Mutating an antibody Fv against a bacterial acyl-CoA thioesterase

The surface this antibody covered on the bacterial acyl-CoA thioesterase was a patch of beta strands bordered by loops. The strands displayed hydrophobic side chains mixed with lysines, while the loops offered threonines, prolines and exposed backbone.

Target sequence: MRFFSRKLIKPEDLNAHGTLFGGSVLAWIDEEAAIYVICQLGKSNIATKFMSEIDFVSSAKLGDIIEIGMETVHFGTTSITVKCEVRHKFTKQSIIRIDKIVFVHLDENGRPTPHGVSEPANE

Starting Fv: VH: QVQLQQSGPRLVRPSQTLSLTCAISGDSISSTNVGWSWIRQSPSRGLEWLGRTNPELKDFNYYAVSVKSRITVNPDTSRNQFTLQLNSVTPEDTALYYCARGERTLYDSDYFDYWGQGTLVTVSS VL: QSALTQPASVSGSPGQSITISCTGTSSDVGDLLFVSWYQQHPDKAPKVLLYDVSKRPSGVSSRFSGSKSGNTASLTISGLQAEDQADYHCSSALSNDKDVFGGGTKLTVL

Structure prediction before any mutation:
Amino acid sequence: MRFFSRKLIKPEDLNAHGTLFGGSVLAWIDEEAAIYVICQLGKSNIATKFMSEIDFVSSAKLGDIIEIGMETVHFGTTSITVKCEVRHKFTKQSIIRIDKIVFVHLDENGRPTPHGVSEPANE
Amino acid sequence: QVQLQQSGPRLVRPSQTLSLTCAISGDSISSTNVGWSWIRQSPSRGLEWLGRTNPELKDFNYYAVSVKSRITVNPDTSRNQFTLQLNSVTPEDTALYYCARGERTLYDSDYFDYWGQGTLVTVSS
Amino acid sequence: QSALTQPASVSGSPGQSITISCTGTSSDVGDLLFVSWYQQHPDKAPKVLLYDVSKRPSGVSSRFSGSKSGNTASLTISGLQAEDQADYHCSSALSNDKDVFGGGTKLTVL
Repeated sequence: MRFFSRKLIKPEDLNAHGTLFGGSVLAWIDEEAAIYVICQLGKSNIATKFMSEIDFVSSAKLGDIIEIGMETVHFGTTSITVKCEVRHKFTKQSIIRIDKIVFVHLDENGRPTPHGVSEPANE
Repeated sequence: QVQLQQSGPRLVRPSQTLSLTCAISGDSISSTNVGWSWIRQSPSRGLEWLGRTNPELKDFNYYAVSVKSRITVNPDTSRNQFTLQLNSVTPEDTALYYCARGERTLYDSDYFDYWGQGTLVTVSS
Repeated sequence: QSALTQPASVSGSPGQSITISCTGTSSDVGDLLFVSWYQQHPDKAPKVLLYDVSKRPSGVSSRFSGSKSGNTASLTISGLQAEDQADYHCSSALSNDKDVFGGGTKLTVL
């Protein structure tokens, strides 16, 4: 698992209870996963197809520094499946885990098309 | 109802080519989101996936590493069937051969929901 | 050596629950996210019971359930019946549209 982005938790990132808002972190996960997949496939015409059960294992609060990690778990012919962990940067305590996020490579007509990749890239 | 009917010789001599045919009824070989596979079974190795054809993705090689130099799986859309050719066979290729339909999941992975009746192929002189 | 390891045999009595394990032995099978299970009676083709670890195709009894923990997937058969006596195979998708099977487990109903 490689950790590519860091976020300092700001007041606008919090829910009414003063902890990290799940909607904000899910948006960050989708963006980071998309960038990761574009780098892995060398293709920009991709779409998020599916996200598995989200394990909210702990929380974060104002001023915490978190990091978002990605790892490829499966190369399909037209798809790629990645797993995600969000954790506290310095303690390494897990905040969120998602086992499967599926992206599909698309042709100009929006249909799934082979991406031609079978091995992880060093990005 | 989907049915897979196998045909082909049951005895093949060493160094020859094993050829089997799987005829499809109740479905089209060109159906979306399916793949068409050959799987063999022996007492020593159990079930062994050999290869797949997917007419929608025909430019991709879908063969097990153990046989990739000797195997070809070809669709025949006009006859609604697909074939196995395994070249340069040895007695190690003696097995019960199945064809199977693979239903494709969201992850571009297959599970095999329909199987042929099986063809026991013996490789000996 | 298969990338998936199963026990050679398991046994149970009618009405009991039994579990068959399928353990990943290489990185090629990942976290076992794409495991399927097949039942095979003597002289019959395999029949799919589960896919994607725990999903049942239409027509498969709810007595069959699946789970995973770490690098081990499990098939659980509840309310064991005589007709459950068969061979059970796990499989996993690999990258590049390939598949692998475990060695199989013979279930005996006592």

Every structure here, and every rise, fall or lack of change in binding, was a computational estimate, not a measurement. Antibody residues are marked HC (heavy chain) or LC (light chain), and unmarked residues belong to the target. Numbering is sequential along each chain. Each mutant was built on and compared with the baseline, the best design up to that point.

1. HC L57I was paired with HC D108S. HC Leu57, in CDR-H2, lay against Thr77 and Pro114, while HC Asp108, in CDR-H3, hydrogen bonded to the backbone of Thr77, Thr78 and Ser79 and to the Thr78 and Ser79 hydroxyls. Computed binding went down sharply, and no reliable pose emerged. Serine was probably a poor substitute for a carboxylate gripping that turn, though the mutations were not separated.

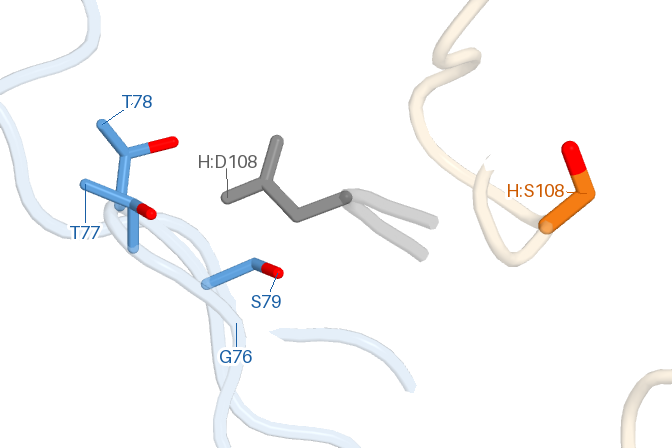
HC D108S laid onto the baseline pose near Gly76 to Ser79, with the old side chain gray, the new one orange and the target's residues blue. The close-ups each come from a single predicted structure, whose polar contacts are dashed; the description keeps to bonds found in a majority of the models.

2. LC L33V and LC S95I came together. LC Leu33, in CDR-L1, touched Val73 and Lys100, and LC Ser95, in CDR-L3, rested on Phe75 and hydrogen bonded to its backbone. Computed binding was essentially unchanged, so the baseline stayed. The valine kept both neighbours, and the isoleucine made a backbone hydrogen bond with Phe75 as LC Asn96 lost its own, suggesting a roughly even trade.

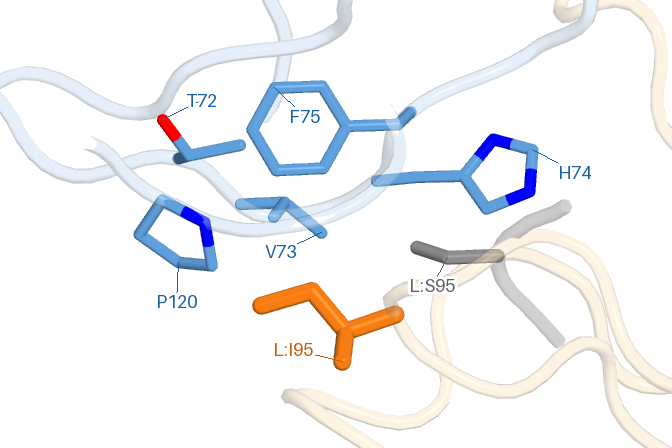
LC S95I beside the target's Val73, His74 and Phe75.

3. LC D31S replaced a CDR-L1 aspartate that formed a salt bridge with Lys83. Computed binding went down, and the complex could not be modelled with confidence. A short, neutral serine cannot balance a lysine's charge, so loss of that pairing was the likely cost.

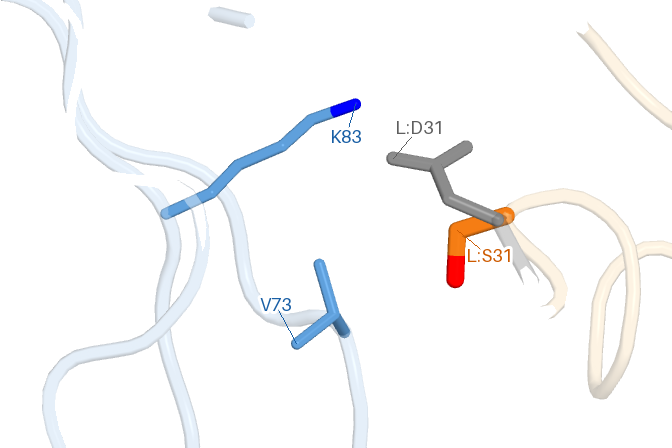
LC D31S with the target's Val73 and Lys83.

4. LC L33Y put an aromatic ring where leucine had leaned on Val73 and Lys100. Computed binding went up, and this became the baseline. Tyrosine kept the same partners, while new packing appeared between LC Phe34 and Val73, HC Leu57 and Thr78, and HC Asp108 and Thr77. Some hydrogen bonds disappeared elsewhere, so the benefit may have come from a resettling of the whole interface.

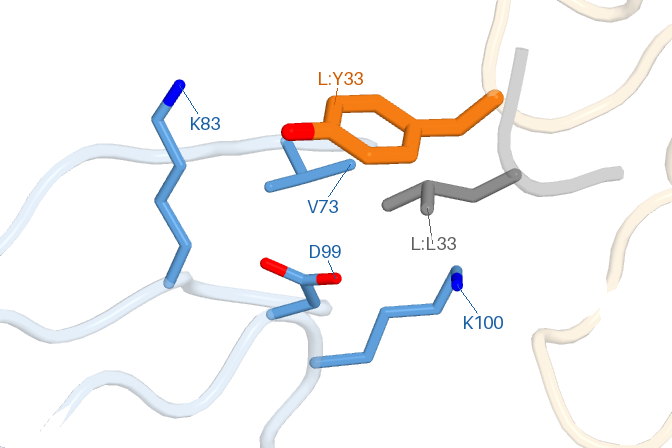
LC L33Y among the target's Val73, Lys83, Asp99 and Lys100.

5. LC N96P changed a CDR-L3 asparagine that paired backbone to backbone with Phe75 and hydrogen bonded to the main chain of Gly76 and Val117. Computed binding went a long way down. Proline touched Phe75 and Gly76 but made none of those bonds, and the salt bridge to Lys83 vanished too. Its lack of both a backbone NH and a side-chain amide plausibly explained the drop.

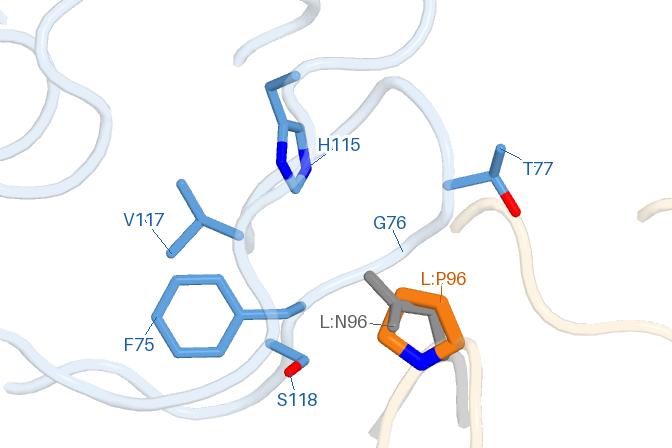
LC N96P near the target's Phe75, Gly76, Val117 and Ser118.

6. HC Y107P removed the CDR-H3 tyrosine that lay across Phe50, Lys100 and Val102. Computed binding fell steeply, leaving no dependable pose. Proline probably covered too little of this strand surface, and may also have distorted the loop carrying HC Asp108.

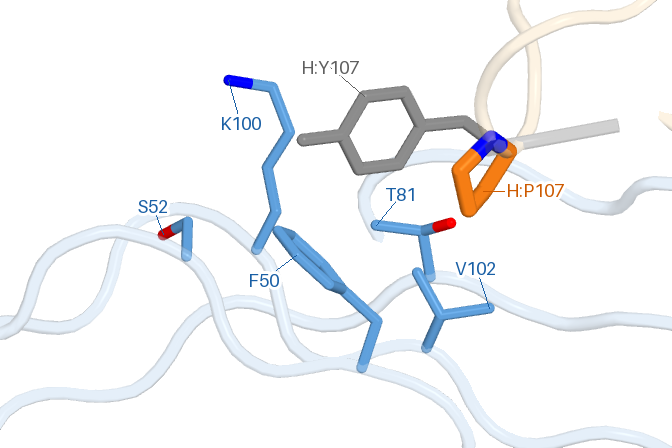
HC Y107P laid onto the baseline pose by Phe50, Lys100 and Val102.

7. HC D110G altered a CDR-H3 aspartate with no consistent target contact. Computed binding went down heavily, and the Fv could not be placed with confidence. Direct contacts did not explain this. The aspartate may have supported the loop's shape, or glycine may have made it too flexible.

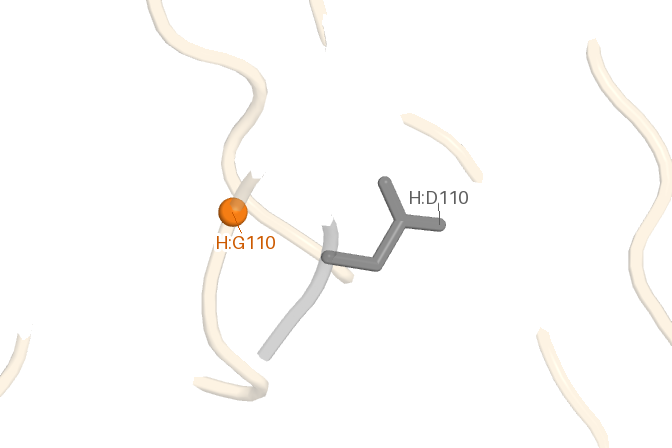
HC D110G, with no target residue close enough to be drawn.

8. LC S95Y and LC N96T changed adjacent CDR-L3 residues. In this baseline the serine hydrogen bonded to the backbone of Ser118, and the asparagine to that of Phe75, Gly76 and Val117. The result was a large drop in computed binding, with no trustworthy pose. Tyrosine may have crowded the site, or threonine may have lacked the asparagine's reach.

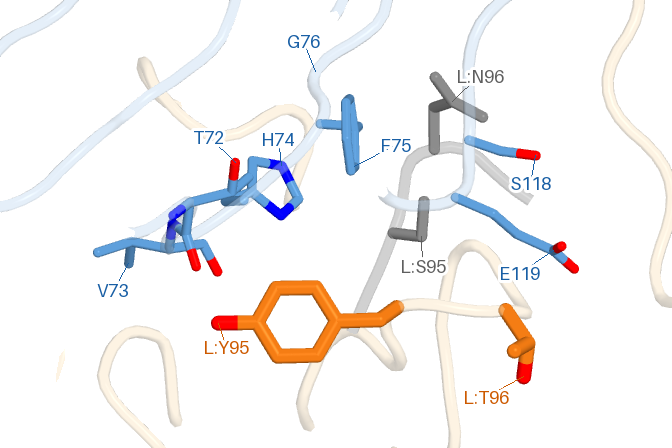
LC S95Y and LC N96T laid onto the baseline pose near Phe75, Gly76 and Ser118.

9. HC S109V replaced a CDR-H3 serine that only grazed His74. Computed binding went up, and the mutation was carried forward. Valine sat against His74, although HC Leu106 lost touch with Phe50. A small hydrophobic side chain likely met the histidine ring better than a hydroxyl had.

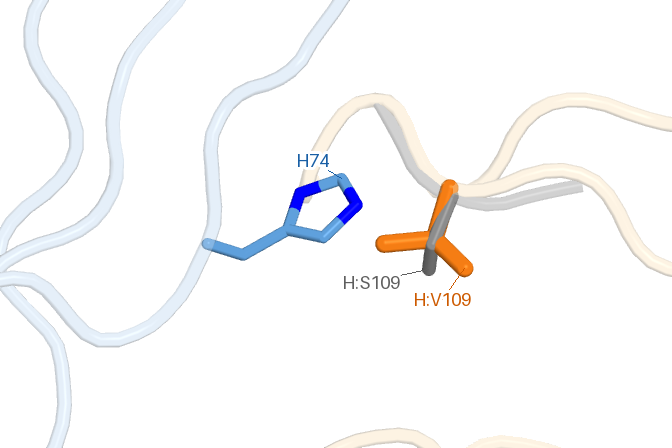
HC S109V next to the target's His74.

10. HC L57Y was combined with LC L33Y's position changing again, as LC Y33P. The leucine had been touching Thr77 and Thr78, and the tyrosine Val73, Lys83 and Lys100. Computed binding rose, and both mutations entered the baseline. HC Tyr57 reached Pro114 as well as the threonines, while LC Pro33 kept only Val73. CDR-L3 gained hydrogen bonds to the target backbone, and a like-charge approach between LC Asp31 and Glu71 disappeared. Broader packing or a reshaped CDR-L1 could have helped, but neither mutation was tested alone.

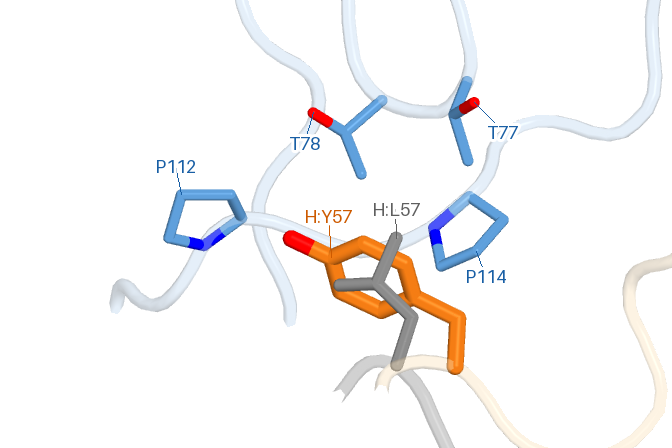
HC L57Y with the target's Thr77, Thr78, Pro112 and Pro114.

11. HC Y57S and HC D108N changed the ring spanning Thr77, Thr78 and Pro114 and the aspartate bonded to the Thr77 to Ser79 backbone. Computed binding went far down, with no credible pose to inspect. Serine presumably gave up packing, and asparagine swapped an acceptor oxygen for a donor group, a likely mismatch for backbone NH groups. Either could have dominated.

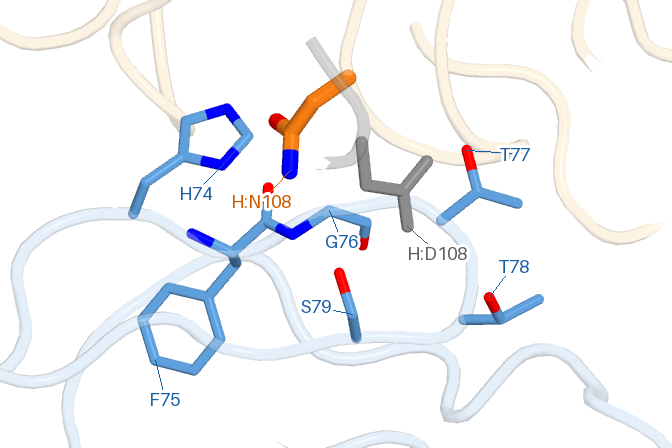
HC D108N laid onto the baseline pose along His74 to Ser79.

12. LC A93L enlarged a CDR-L3 alanine that just brushed His74. Computed binding went down by a wide margin. Leucine did contact His74, and LC Asp52 gained a salt bridge with Lys100, but HC Asp108 lost its packing against Thr77 and Ser79 and its bond to the Ser79 backbone. The added bulk seemed to have nudged CDR-H3 out of place.

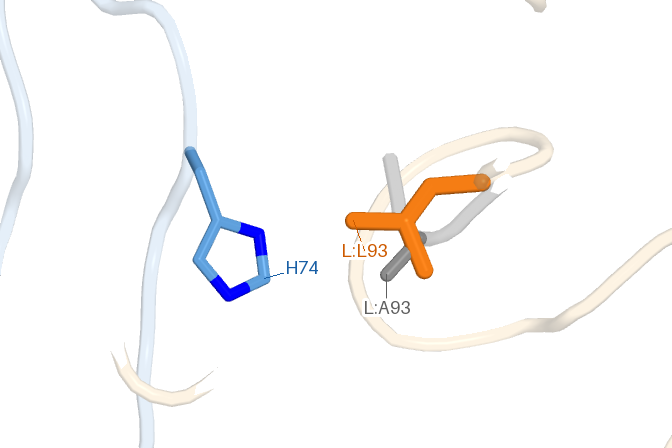
LC A93L beside the target's His74.

13. HC Y57F and HC Y107I replaced the tyrosine on Thr77, Thr78 and Pro114 and the one on Phe50, Lys100 and Val102. Computed binding dropped sharply. Phenylalanine preserved its position's contacts, whereas isoleucine lost Lys100. That pointed toward HC Y107I, without excluding a role for the HC Tyr57 hydroxyl.

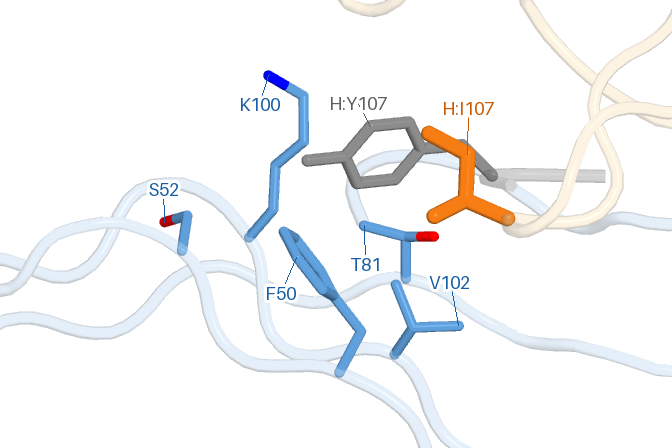
HC Y107I with the target's Phe50, Thr81, Lys100 and Val102.

14. HC V109W and LC P33L enlarged the valine on His74 and the proline on Val73. Together they sent computed binding far down. Tryptophan still touched His74 and leucine added Lys100, so the contacts offered no clear explanation. Leucine had been tolerated there in the starting design, which made the tryptophan's bulk a reasonable but unproven suspect.

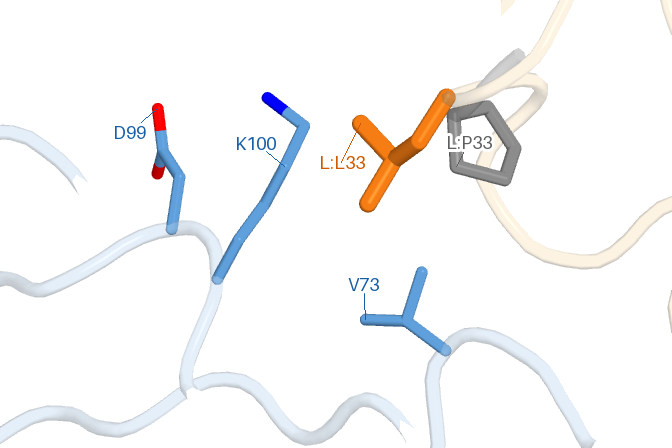
LC P33L near the target's Val73, Asp99 and Lys100.

15. HC D108S and LC D31F replaced the carboxylates engaging the Thr77 to Ser79 turn and Lys83, respectively. Computed binding went down severely, and no pose was convincing. Both charged groups probably mattered, in line with earlier mutants at these positions, but their shares could not be separated.

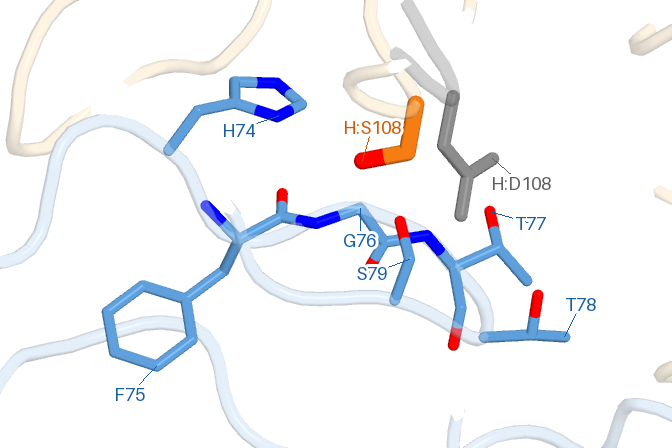
HC D108S laid onto the baseline pose by Gly76, Thr77, Thr78 and Ser79.

16. HC Y107I was next paired with LC S95N. The tyrosine had covered Phe50, Lys100 and Val102, and the serine had bonded to the Ser118 backbone. There was a steep fall in computed binding. Isoleucine kept Val102 but shifted to Lys49, Ser79 and Val104, the asparagine bonded to the Phe75 backbone, and HC Val109 left His74. This suggested that CDR-H3 had slipped, though either mutation could have contributed.

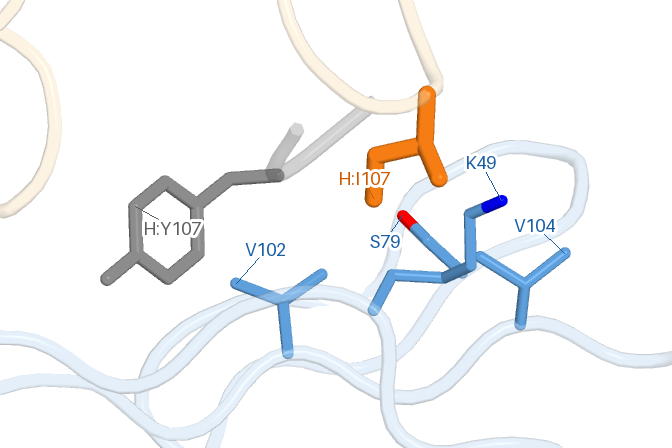
HC Y107I near Lys49, Ser79, Val102 and Val104, with the old binder laid onto the new pose.

17. HC Y107D put a negative charge where the ring had covered Phe50, Lys100 and Val102. Computed binding went down greatly. Aspartate formed a salt bridge with Lys100 but abandoned Phe50 and Val102, and CDR-L3 lost hydrogen bonds to Val117 and Ser118. An ion pair apparently could not replace broad hydrophobic coverage.

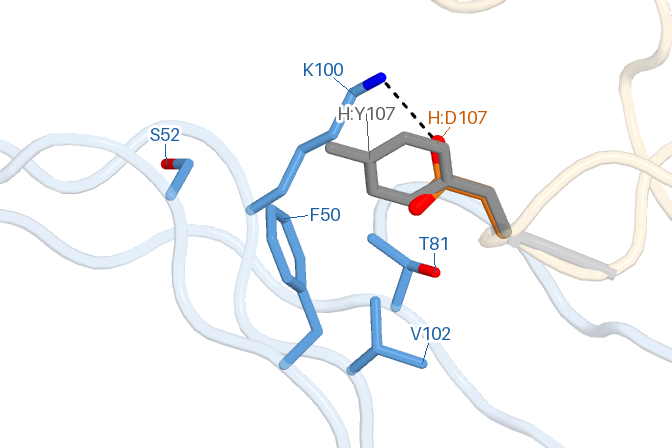
HC Y107D with the target's Phe50, Lys100 and Val102.

The best design overall was mutant 10, which differed from the start by HC L57Y, HC S109V and LC L33P. Its computed binding was far above that of the starting Fv, and its interface was predicted with confidence.

Final Fv: VH: QVQLQQSGPRLVRPSQTLSLTCAISGDSISSTNVGWSWIRQSPSRGLEWLGRTNPEYKDFNYYAVSVKSRITVNPDTSRNQFTLQLNSVTPEDTALYYCARGERTLYDVDYFDYWGQGTLVTVSS VL: QSALTQPASVSGSPGQSITISCTGTSSDVGDLPFVSWYQQHPDKAPKVLLYDVSKRPSGVSSRFSGSKSGNTASLTISGLQAEDQADYHCSSALSNDKDVFGGGTKLTVL

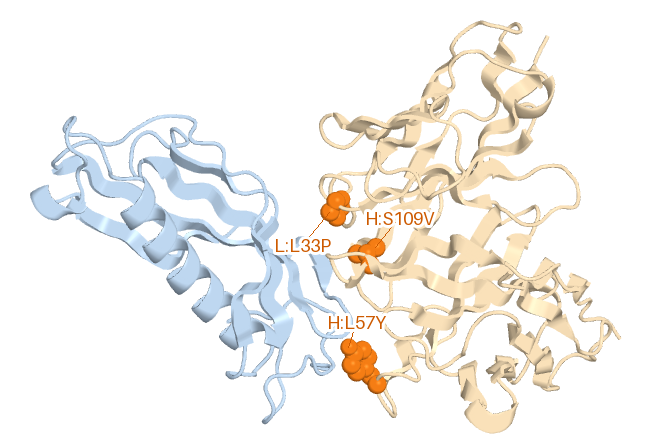
The whole final complex, with the target pale blue, the binder pale orange and the side chains that differ from the start as orange spheres.

The predictions favored an interface centred on CDR-H3: a tyrosine at HC 107 across Phe50, Lys100 and Val102, an aspartate at HC 108 against the Thr77 to Ser79 turn, and a compact hydrophobic residue at HC 109 on His74. The case for HC Asp108 rested on its contacts and on paired mutations. In the light chain, they favored LC Asp31 opposite Lys83 and LC Asn96 bonded to the target backbone. HC Tyr57 over Thr77, Thr78 and Pro114 was favored jointly with LC Pro33, although LC 33 accepted several side chains that touched Val73.

The changes to avoid, by these predictions, were neutralizing the interface aspartates, giving up the ring at HC 107, putting proline at LC 96 or glycine at HC 110, and adding bulk near His74 at LC 93 or, less certainly, with tryptophan at HC 109.